The starting design was an 81-residue minibinder, one strand followed by three helices, modelled against part of the large subunit of bacterial methylmalonyl-CoA mutase.

Target: MGPLFQTPEEAAKQAVENDVHVVGVSSLAAGHKTLVPQIVNELKKLGREDIMVIVGGVIPAQDYDALYKAGAVAIFGPGTSVSAASIKLMELLLQKFE

Starting design: EIVIIFGDGDLLRWAERQFSKESANKVVRKLGRKIFKDFFGEDEDEAEEEFERNFERFYNLFLRVVDRFSKRIRKDFKKLQ

In silico complex, binder last:
Amino acid sequence: MGPLFQTPEEAAKQAVENDVHVVGVSSLAAGHKTLVPQIVNELKKLGREDIMVIVGGVIPAQDYDALYKAGAVAIFGPGTSVSAASIKLMELLLQKFE
Amino acid sequence: EIVIIFGDGDLLRWAERQFSKESANKVVRKLGRKIFKDFFGEDEDEAEEEFERNFERFYNLFLRVVDRFSKRIRKDFKKLQ
């Protein structure tokens, strides 16, 4: 296990403990289809469904619907510019804090 | 992998620096770069150039986020009184 590996339970606890507003799931080794539902469920168990989950990386277009249904609020696929993704994150935070 | 992207600590670091506009801008730039280094793993130099071209739009949105977050904190504090 490298230092970047976390279970969804550990990541959800850290997100709640640090009062984060956004948790990102990077699509490494095509884990996004498993990790996104898992992290959303763990946040629900902790009473923090309000924490937004986003997905980034090499995401096949056919996976988008399933990821949104699992609870992802945004998906940043290949070719997404840093500025576009940054701006989208700020727009999502504006919506959250209305 | 799972990455923590934006928390109250980032807002507090910005607030500590807002008395100098230059320092506040540096904190916001570091935040933007950190988000994409940690989340996408991209080379900071190339992502930085693209981010800097769009920094003004990002910063204006960031200020609106901070303003709304501050209003939510004050509202919640009043409920406790």

The binder's strand paired with the target's strand around Val22 and Gly24. Its second helix laid Phe39 and Phe40 against the target near Gly56, and its third followed the target helix from Ser83 to Phe97. All structures and outcomes here were predicted by computation, and none was tested by experiment.

Each variant was made from, and compared with, the incumbent, the best design so far. Substituted residues are always the binder's, and the residues they contact are the target's.

## Variant 1: position 61

The first substitution was leucine 61 to methionine, where the leucine had rested on Ile87 and Met90. The modelled interface deteriorated, and no reliable pose emerged. A branched leucine may fill this spot more firmly than a flexible methionine.

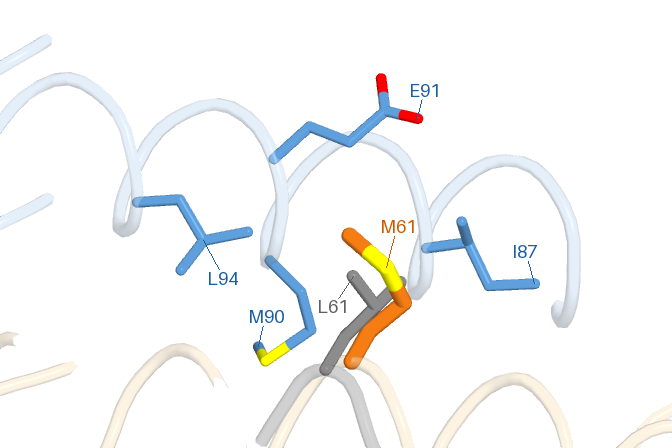
Leucine 61 to methionine near Ile87, Met90, Glu91 and Leu94, with the old side chain gray, the new one orange and target residues blue. The close-ups each come from a single predicted structure, whose polar contacts are dashed; a bond that most other predictions lack is treated as absent in the text.

## Variant 2: positions 1, 5 and 6

This variant changed glutamate 1 to glycine, isoleucine 5 to leucine and phenylalanine 6 to valine. The old side chains had touched Leu4; Gly24 and Ile54; and Met90 and Leu93, respectively.

It was predicted to bind much more tightly and became the incumbent. Gly1 gave up Leu4 but kept the backbone hydrogen bond to Ser26, and Leu5 added packing on Val22 and Val23. Val6 nestled against Val22, Leu89 and Leu93 and gained a backbone hydrogen bond to Val22. The strands probably paired more snugly, though no single substitution can take the credit.

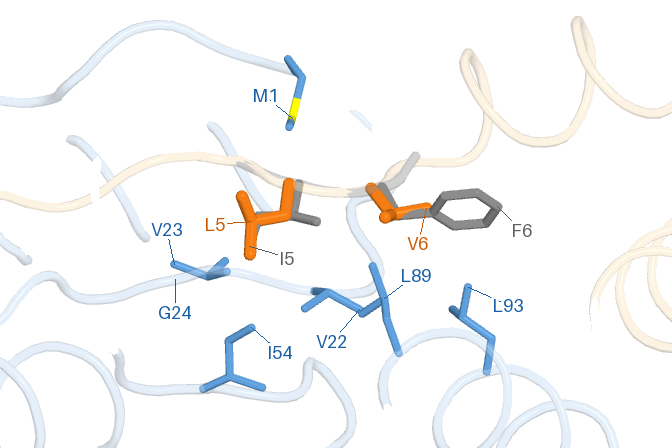
Phenylalanine 6 to valine and isoleucine 5 to leucine, with target Val22, Gly24, Ile54, Leu89 and Leu93.

## Variant 3: positions 7, 38 and 58

Next came glycine 7 to arginine, aspartate 38 to arginine and phenylalanine 58 to leucine. Gly7 had grazed Asp19 through His21, Asp38 had hydrogen-bonded to Ser26 through backbone, and Phe58 had covered Ser86, Ile87 and Met90.

Predicted affinity rose, and all three were carried forward. Arg7 remained peripheral, Arg38 kept the bond, and Leu58 let go of Met90. Elsewhere, the binder's Val28 gained a hydrogen bond to Ser86. The smaller leucine may have let the helices settle, but the contacts offer no clear explanation.

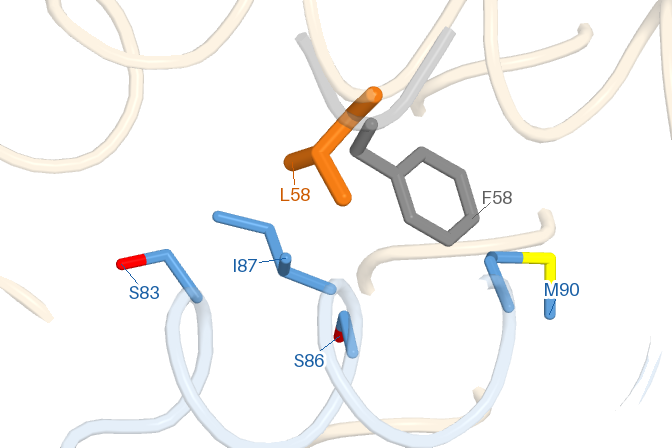
Phenylalanine 58 to leucine beside target Ser83, Ser86, Ile87 and Met90.

## Variant 4: positions 11, 44 and 51

Leucine 11 to lysine was combined with glutamate 44 to leucine and phenylalanine 51 to leucine. Leu11 had lain against His21 and Phe97, while the other two only brushed Val82 and Ser83, respectively. The predicted effect was strongly negative, leaving no dependable pose. Putting a charge against those rings is a plausible cause, though it was not tested alone.

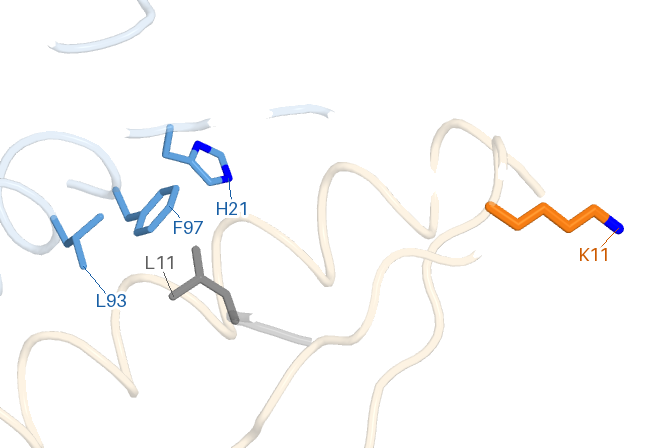
Leucine 11 to lysine, laid onto the earlier design's pose, near target His21, Leu93 and Phe97.

## Variant 5: position 39

Phenylalanine 39 to tryptophan enlarged a ring that touched Gly24 through Ser26, Ile54 through Gly56, and Phe76. This was expected to reduce affinity. The tryptophan lost Gly24 and Val25, and the binder's Val28 came off Ser86, suggesting that the larger ring shifted the second helix.

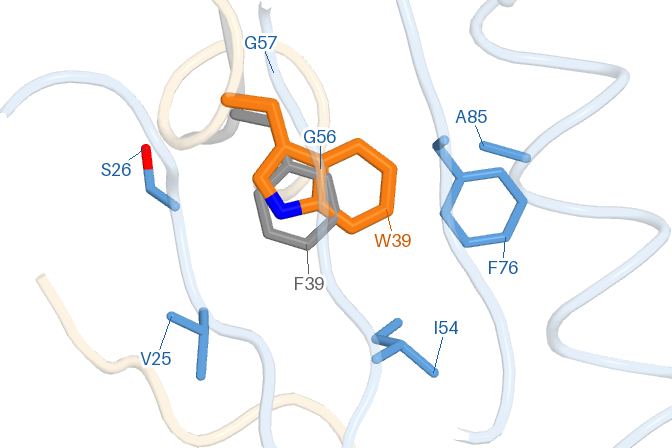
Phenylalanine 39 to tryptophan among target Val25, Ser26, Ile54, Gly56 and Phe76.

## Variant 6: positions 28, 62 and 72

The substitutions were valine 28 to serine, phenylalanine 62 to glutamine and arginine 72 to tyrosine. Val28 had contacted Ser86 and Met90, Phe62 had touched Met90, and Arg72 had leaned on Phe97.

The variant was predicted to bind more weakly. Gln62 and Tyr72 kept their partners, but Ser28 retained only the hydrogen bond to Ser86. Two polar replacements probably made a poorer cover for the nonpolar Met90.

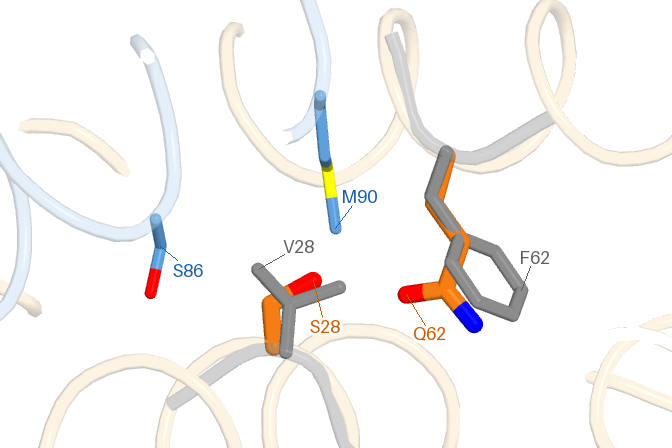
Valine 28 to serine and phenylalanine 62 to glutamine, with target Ser86 and Met90.

## Variant 7: position 50

Glutamate 50 to glutamine neutralized a side chain that hydrogen-bonded to Ser81. Predicted affinity was essentially unchanged, and the incumbent stayed. The glutamine made no lasting contact, so that bond apparently contributed little.

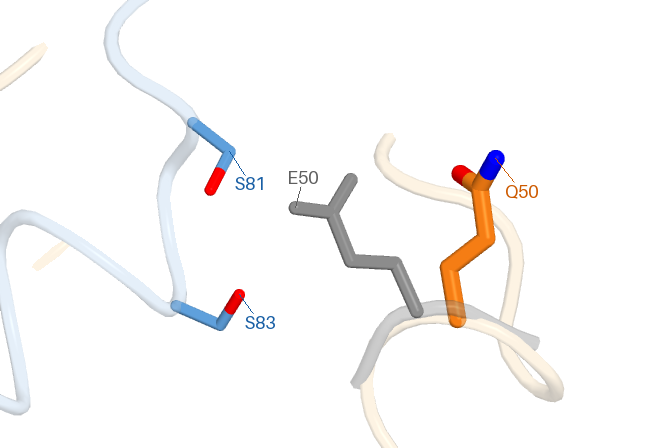
Glutamate 50 to glutamine beside target Ser81 and Ser83.

## Variant 8: position 54

Asparagine 54 had hydrogen-bonded to Ser83 and touched Ile87, and the substitution here was asparagine 54 to phenylalanine. The modelled interface deteriorated sharply, with no trustworthy pose. The ring cannot make that bond and was probably too bulky to sit between the helices.

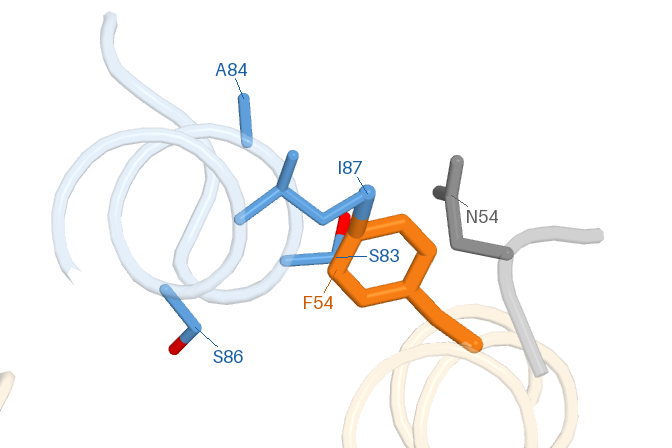
Asparagine 54 to phenylalanine near target Ser83, Ala84, Ser86 and Ile87.

## Variant 9: positions 5, 6 and 46

Leucine 5 to isoleucine came with valine 6 to glutamate and glutamate 46 to arginine. Leu5 and Val6 had paired with the target strand, Val6 also touching Leu89 and Leu93, while Glu46 hydrogen-bonded to Val82 and Ser83.

Predicted affinity fell steeply, and the binder could not be placed reliably. Isoleucine had been accommodated in the starting design, so suspicion falls on burying a carboxylate at position 6 or reversing the charge at 46.

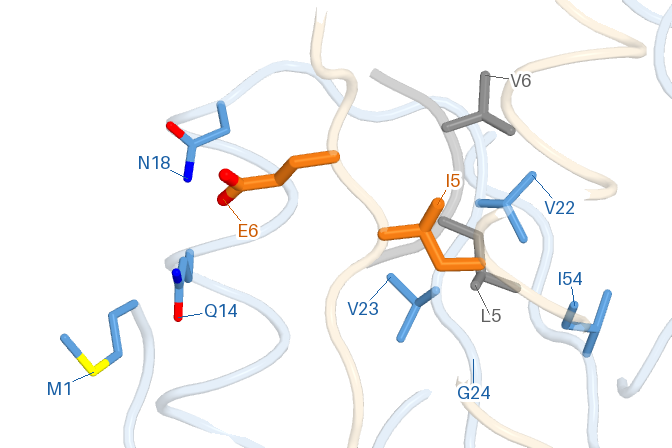
Leucine 5 to isoleucine and valine 6 to glutamate, near target Val22, Val23, Gly24 and Ile54.

## Variant 10: position 3

Valine 3 to phenylalanine altered a strand residue that lay on Gly24 and shared a backbone hydrogen bond with it. The modelled interface improved, making this the incumbent. Phe3 kept both contacts, and the binder's Ile35 and Arg38 picked up Ala85 and Leu4, respectively, although Leu5 left Gly24. Glycine has no side chain, so the ring plausibly filled space that valine had left open.

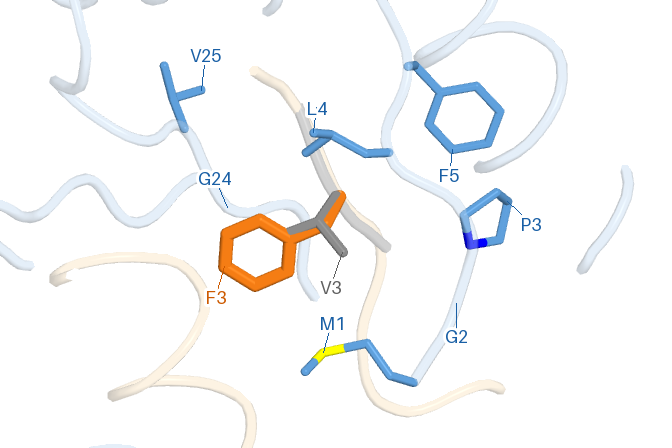
Valine 3 to phenylalanine, with target Met1 through Phe5, Gly24 and Val25.

## Variant 11: positions 22, 39 and 69

This variant joined glutamate 22 to arginine, phenylalanine 39 to tryptophan and phenylalanine 69 to arginine. Glu22 had no regular partner, Phe39 sat between Val25 and Phe76, and Phe69 touched Phe97.

It was expected to reduce affinity greatly. Arg22 stayed clear of the target and Arg69 still reached Phe97, but Trp39 lost Val25 and the binder's Ile35 left Ala85 and Leu89. Crowding at 39 again seems likely, with the arginines' share unknown.

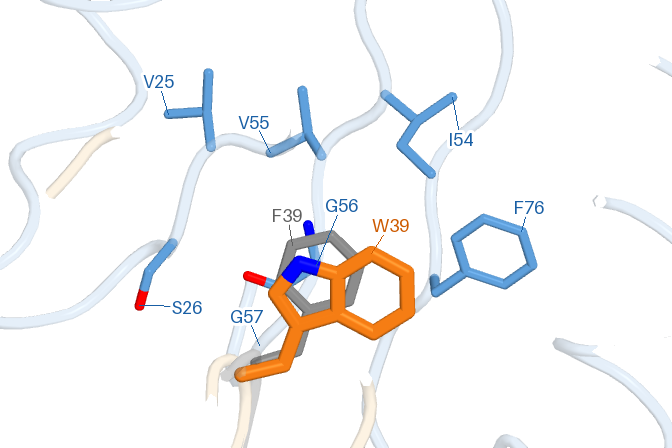
Phenylalanine 39 to tryptophan, with target Val25, Ser26, Ile54 through Gly57 and Phe76.

## Variant 12: positions 26, 39 and 50

Here phenylalanine 39 to tryptophan accompanied lysine 26 to arginine and glutamate 50 to glutamine. Phe39 occupied its usual pocket, Lys26 lacked a steady contact, and Glu50 now bonded to both Ser81 and Ser83.

The predicted effect was heavily negative. Arg26 found no partner and Gln50 only skimmed the serines. Trp39 traded packing on Val25 for a hydrogen bond to its backbone, which apparently could not offset a poorer fit.

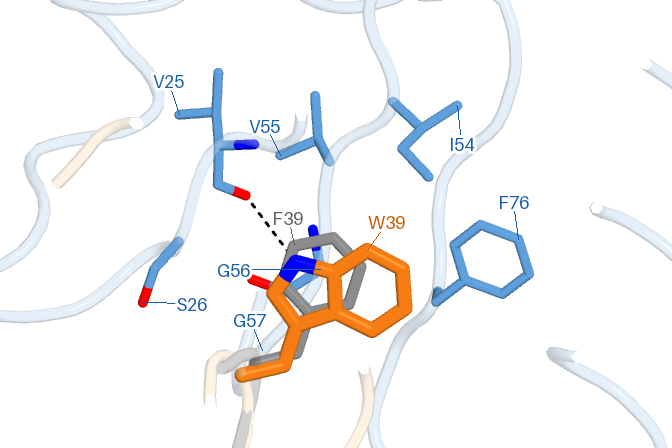
Phenylalanine 39 to tryptophan beside target Val25, Ser26, Gly56 and Phe76.

## Variant 13: position 39

Phenylalanine 39 to tryptophan was then made alone, in the pocket lined by Val25, Gly56 and Phe76. The variant was predicted to bind far more weakly. The Val25 contact vanished, as did those of the binder's Ile35 with Ala85 and Arg38 with Leu4. Tryptophan by itself could therefore account for the previous two results, probably because the pocket is too tight.

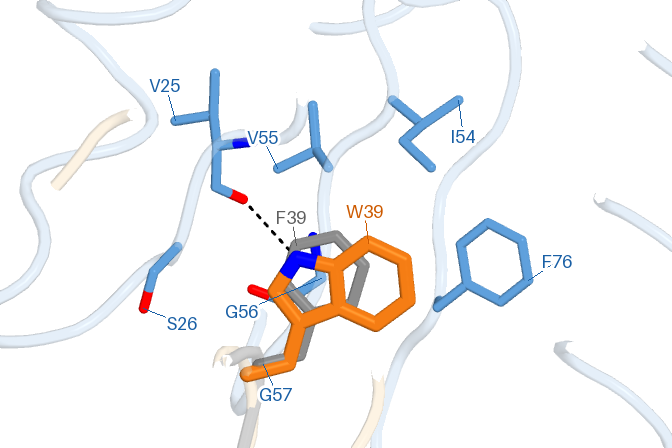
Phenylalanine 39 to tryptophan amid target Val25, Ile54, Val55, Gly56 and Phe76.

## Variant 14: positions 38, 51 and 62

Arginine 38 to lysine was grouped with phenylalanine 51 to leucine and phenylalanine 62 to lysine. Arg38 had engaged Met1, Gly2, Leu4 and Ser26, Phe51 had touched Ser83, and Phe62 had touched Met90.

Predicted affinity fell. Lys38 kept its hydrogen bonds but lost Leu4, Leu51 added Val82, and Lys62 remained on Met90. The binder's Val28 left Ser86 and Met90, hinting that a charge nearby disturbed this patch.

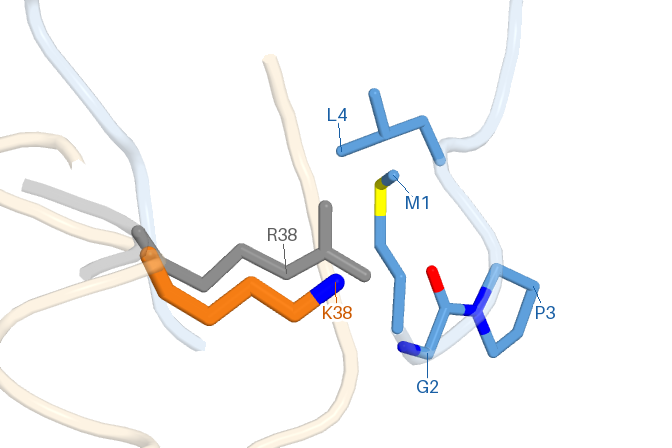
Arginine 38 to lysine beside target Met1, Gly2, Pro3 and Leu4.

## Variant 15: positions 51, 58 and 65

The third helix received phenylalanine 51 to histidine, leucine 58 to asparagine and valine 65 to tyrosine. The old residues had covered Ser83; Ser86 and Ile87; and Met90, Leu93, Leu94 and Phe97, respectively.

The modelled interface deteriorated markedly. His51 drifted out of contact, Asn58 scarcely reached Ile87, and Tyr65 held only Leu93 and Phe97. Packing thinned at all three sites, so the blame may be shared.

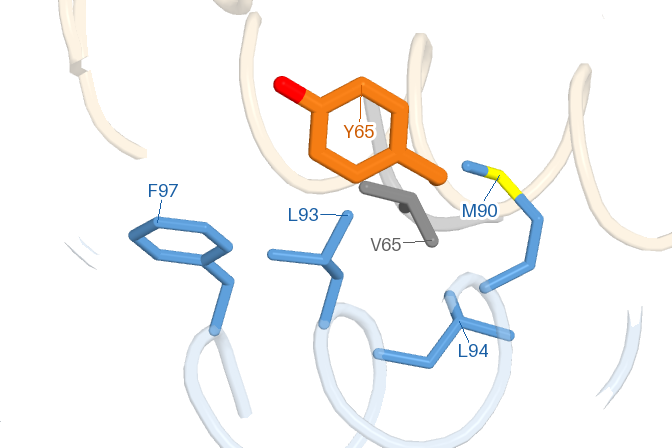
Valine 65 to tyrosine among target Met90, Leu93, Leu94 and Phe97.

## Variant 16: positions 7, 28 and 75

Arginine 7 to glutamine came with valine 28 to isoleucine and lysine 75 to arginine. Arg7 had skirted Asn18 through His21, Val28 sat on Ser86 and Met90, and Lys75 had no consistent partner.

The predicted effect was negative. Gln7 settled on Val20 and Arg75 stayed free, while Ile28 lost both partners. Even one extra carbon at 28 may be awkward, although that was not isolated.

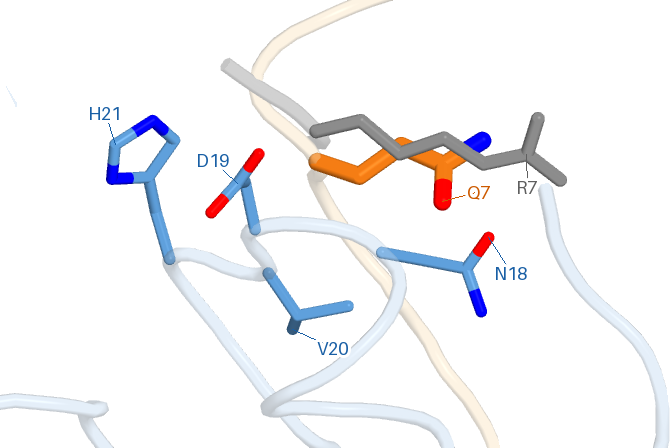
Arginine 7 to glutamine near target Asn18, Asp19, Val20 and His21.

## Variant 17: position 50

Glutamate 50 to glutamine was repeated alone, this time with the glutamate bonded to both Ser81 and Ser83. Predicted affinity held about level, and the incumbent was retained. Gln50 merely grazed Ser81, again suggesting that these bonds were dispensable, perhaps because water replaces them readily.

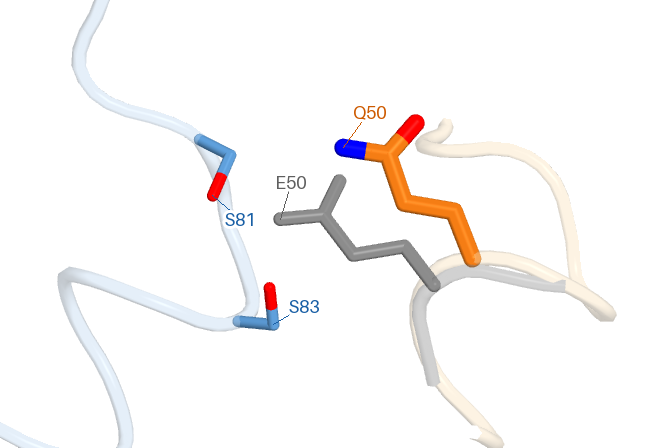
Glutamate 50 to glutamine, with target Ser81 and Ser83.

## Variant 18: positions 39, 40 and 57

This variant made phenylalanine 39 to alanine, phenylalanine 40 to histidine and arginine 57 to tyrosine. Phe39 had filled its pocket, Phe40 had spanned Gly57, Gly77, Pro78 and Thr80, and Arg57 had touched Ile87 and formed a salt bridge with Glu91.

The set was expected to reduce affinity substantially. Ala39 reached only Gly56, His40 only Pro78, and Tyr57 only Ile87. Lost aromatic packing and the broken salt bridge could both have contributed.

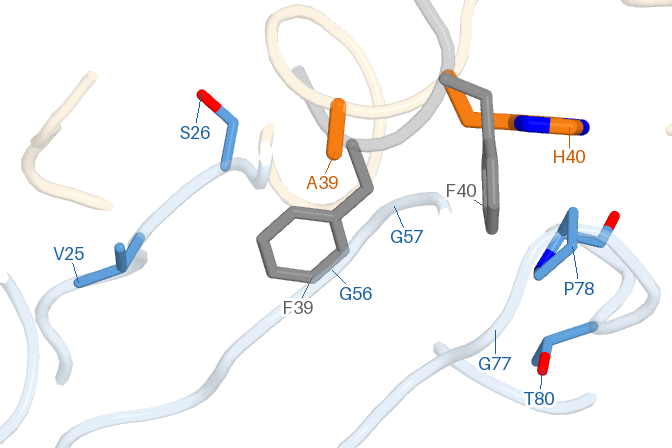
Phenylalanine 39 to alanine and phenylalanine 40 to histidine, with target Val25, Gly56, Gly57, Pro78 and Thr80.

## The final design

The best design overall was variant 10, carrying Gly1, Phe3, Leu5, Val6, Arg7, Arg38 and Leu58. Its modelled interface was confident, and it was predicted to bind much more tightly than the starting design.

Final design: GIFILVRDGDLLRWAERQFSKESANKVVRKLGRKIFKRFFGEDEDEAEEEFERNFERLYNLFLRVVDRFSKRIRKDFKKLQ

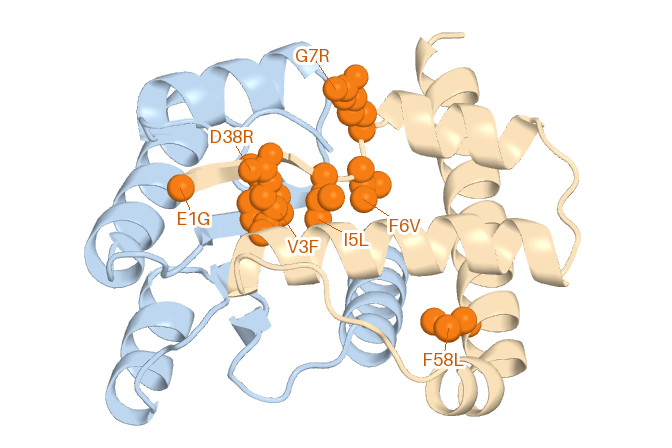
The whole final complex, target pale blue and binder pale orange, with side chains that differ from the start as orange spheres.

## What the target wants

The predictions favored a binder strand paired with the target's His21 through Ser26, with phenylalanine at binder position 3 over Gly24 and, as part of a group, leucine and valine at 5 and 6. They favored phenylalanine at 39 for the pocket by Val25 and Phe76, with Phe40 beside it. Along the target helix they favored nonpolar side chains of matching size: leucine at 61 and, on evidence from combined substitutions, Val28, Leu58, Phe62 and Val65.

Among the binder's polar residues, Asn54 was better kept than made aromatic, whereas Glu50's hydrogen bonds mattered little. The clearest things to avoid were tryptophan at 39, phenylalanine at 54 and methionine at 61. Less certainly, the predictions also disfavored charged or polar side chains at binder positions 6, 11, 58 and 62, which face largely nonpolar parts of the target.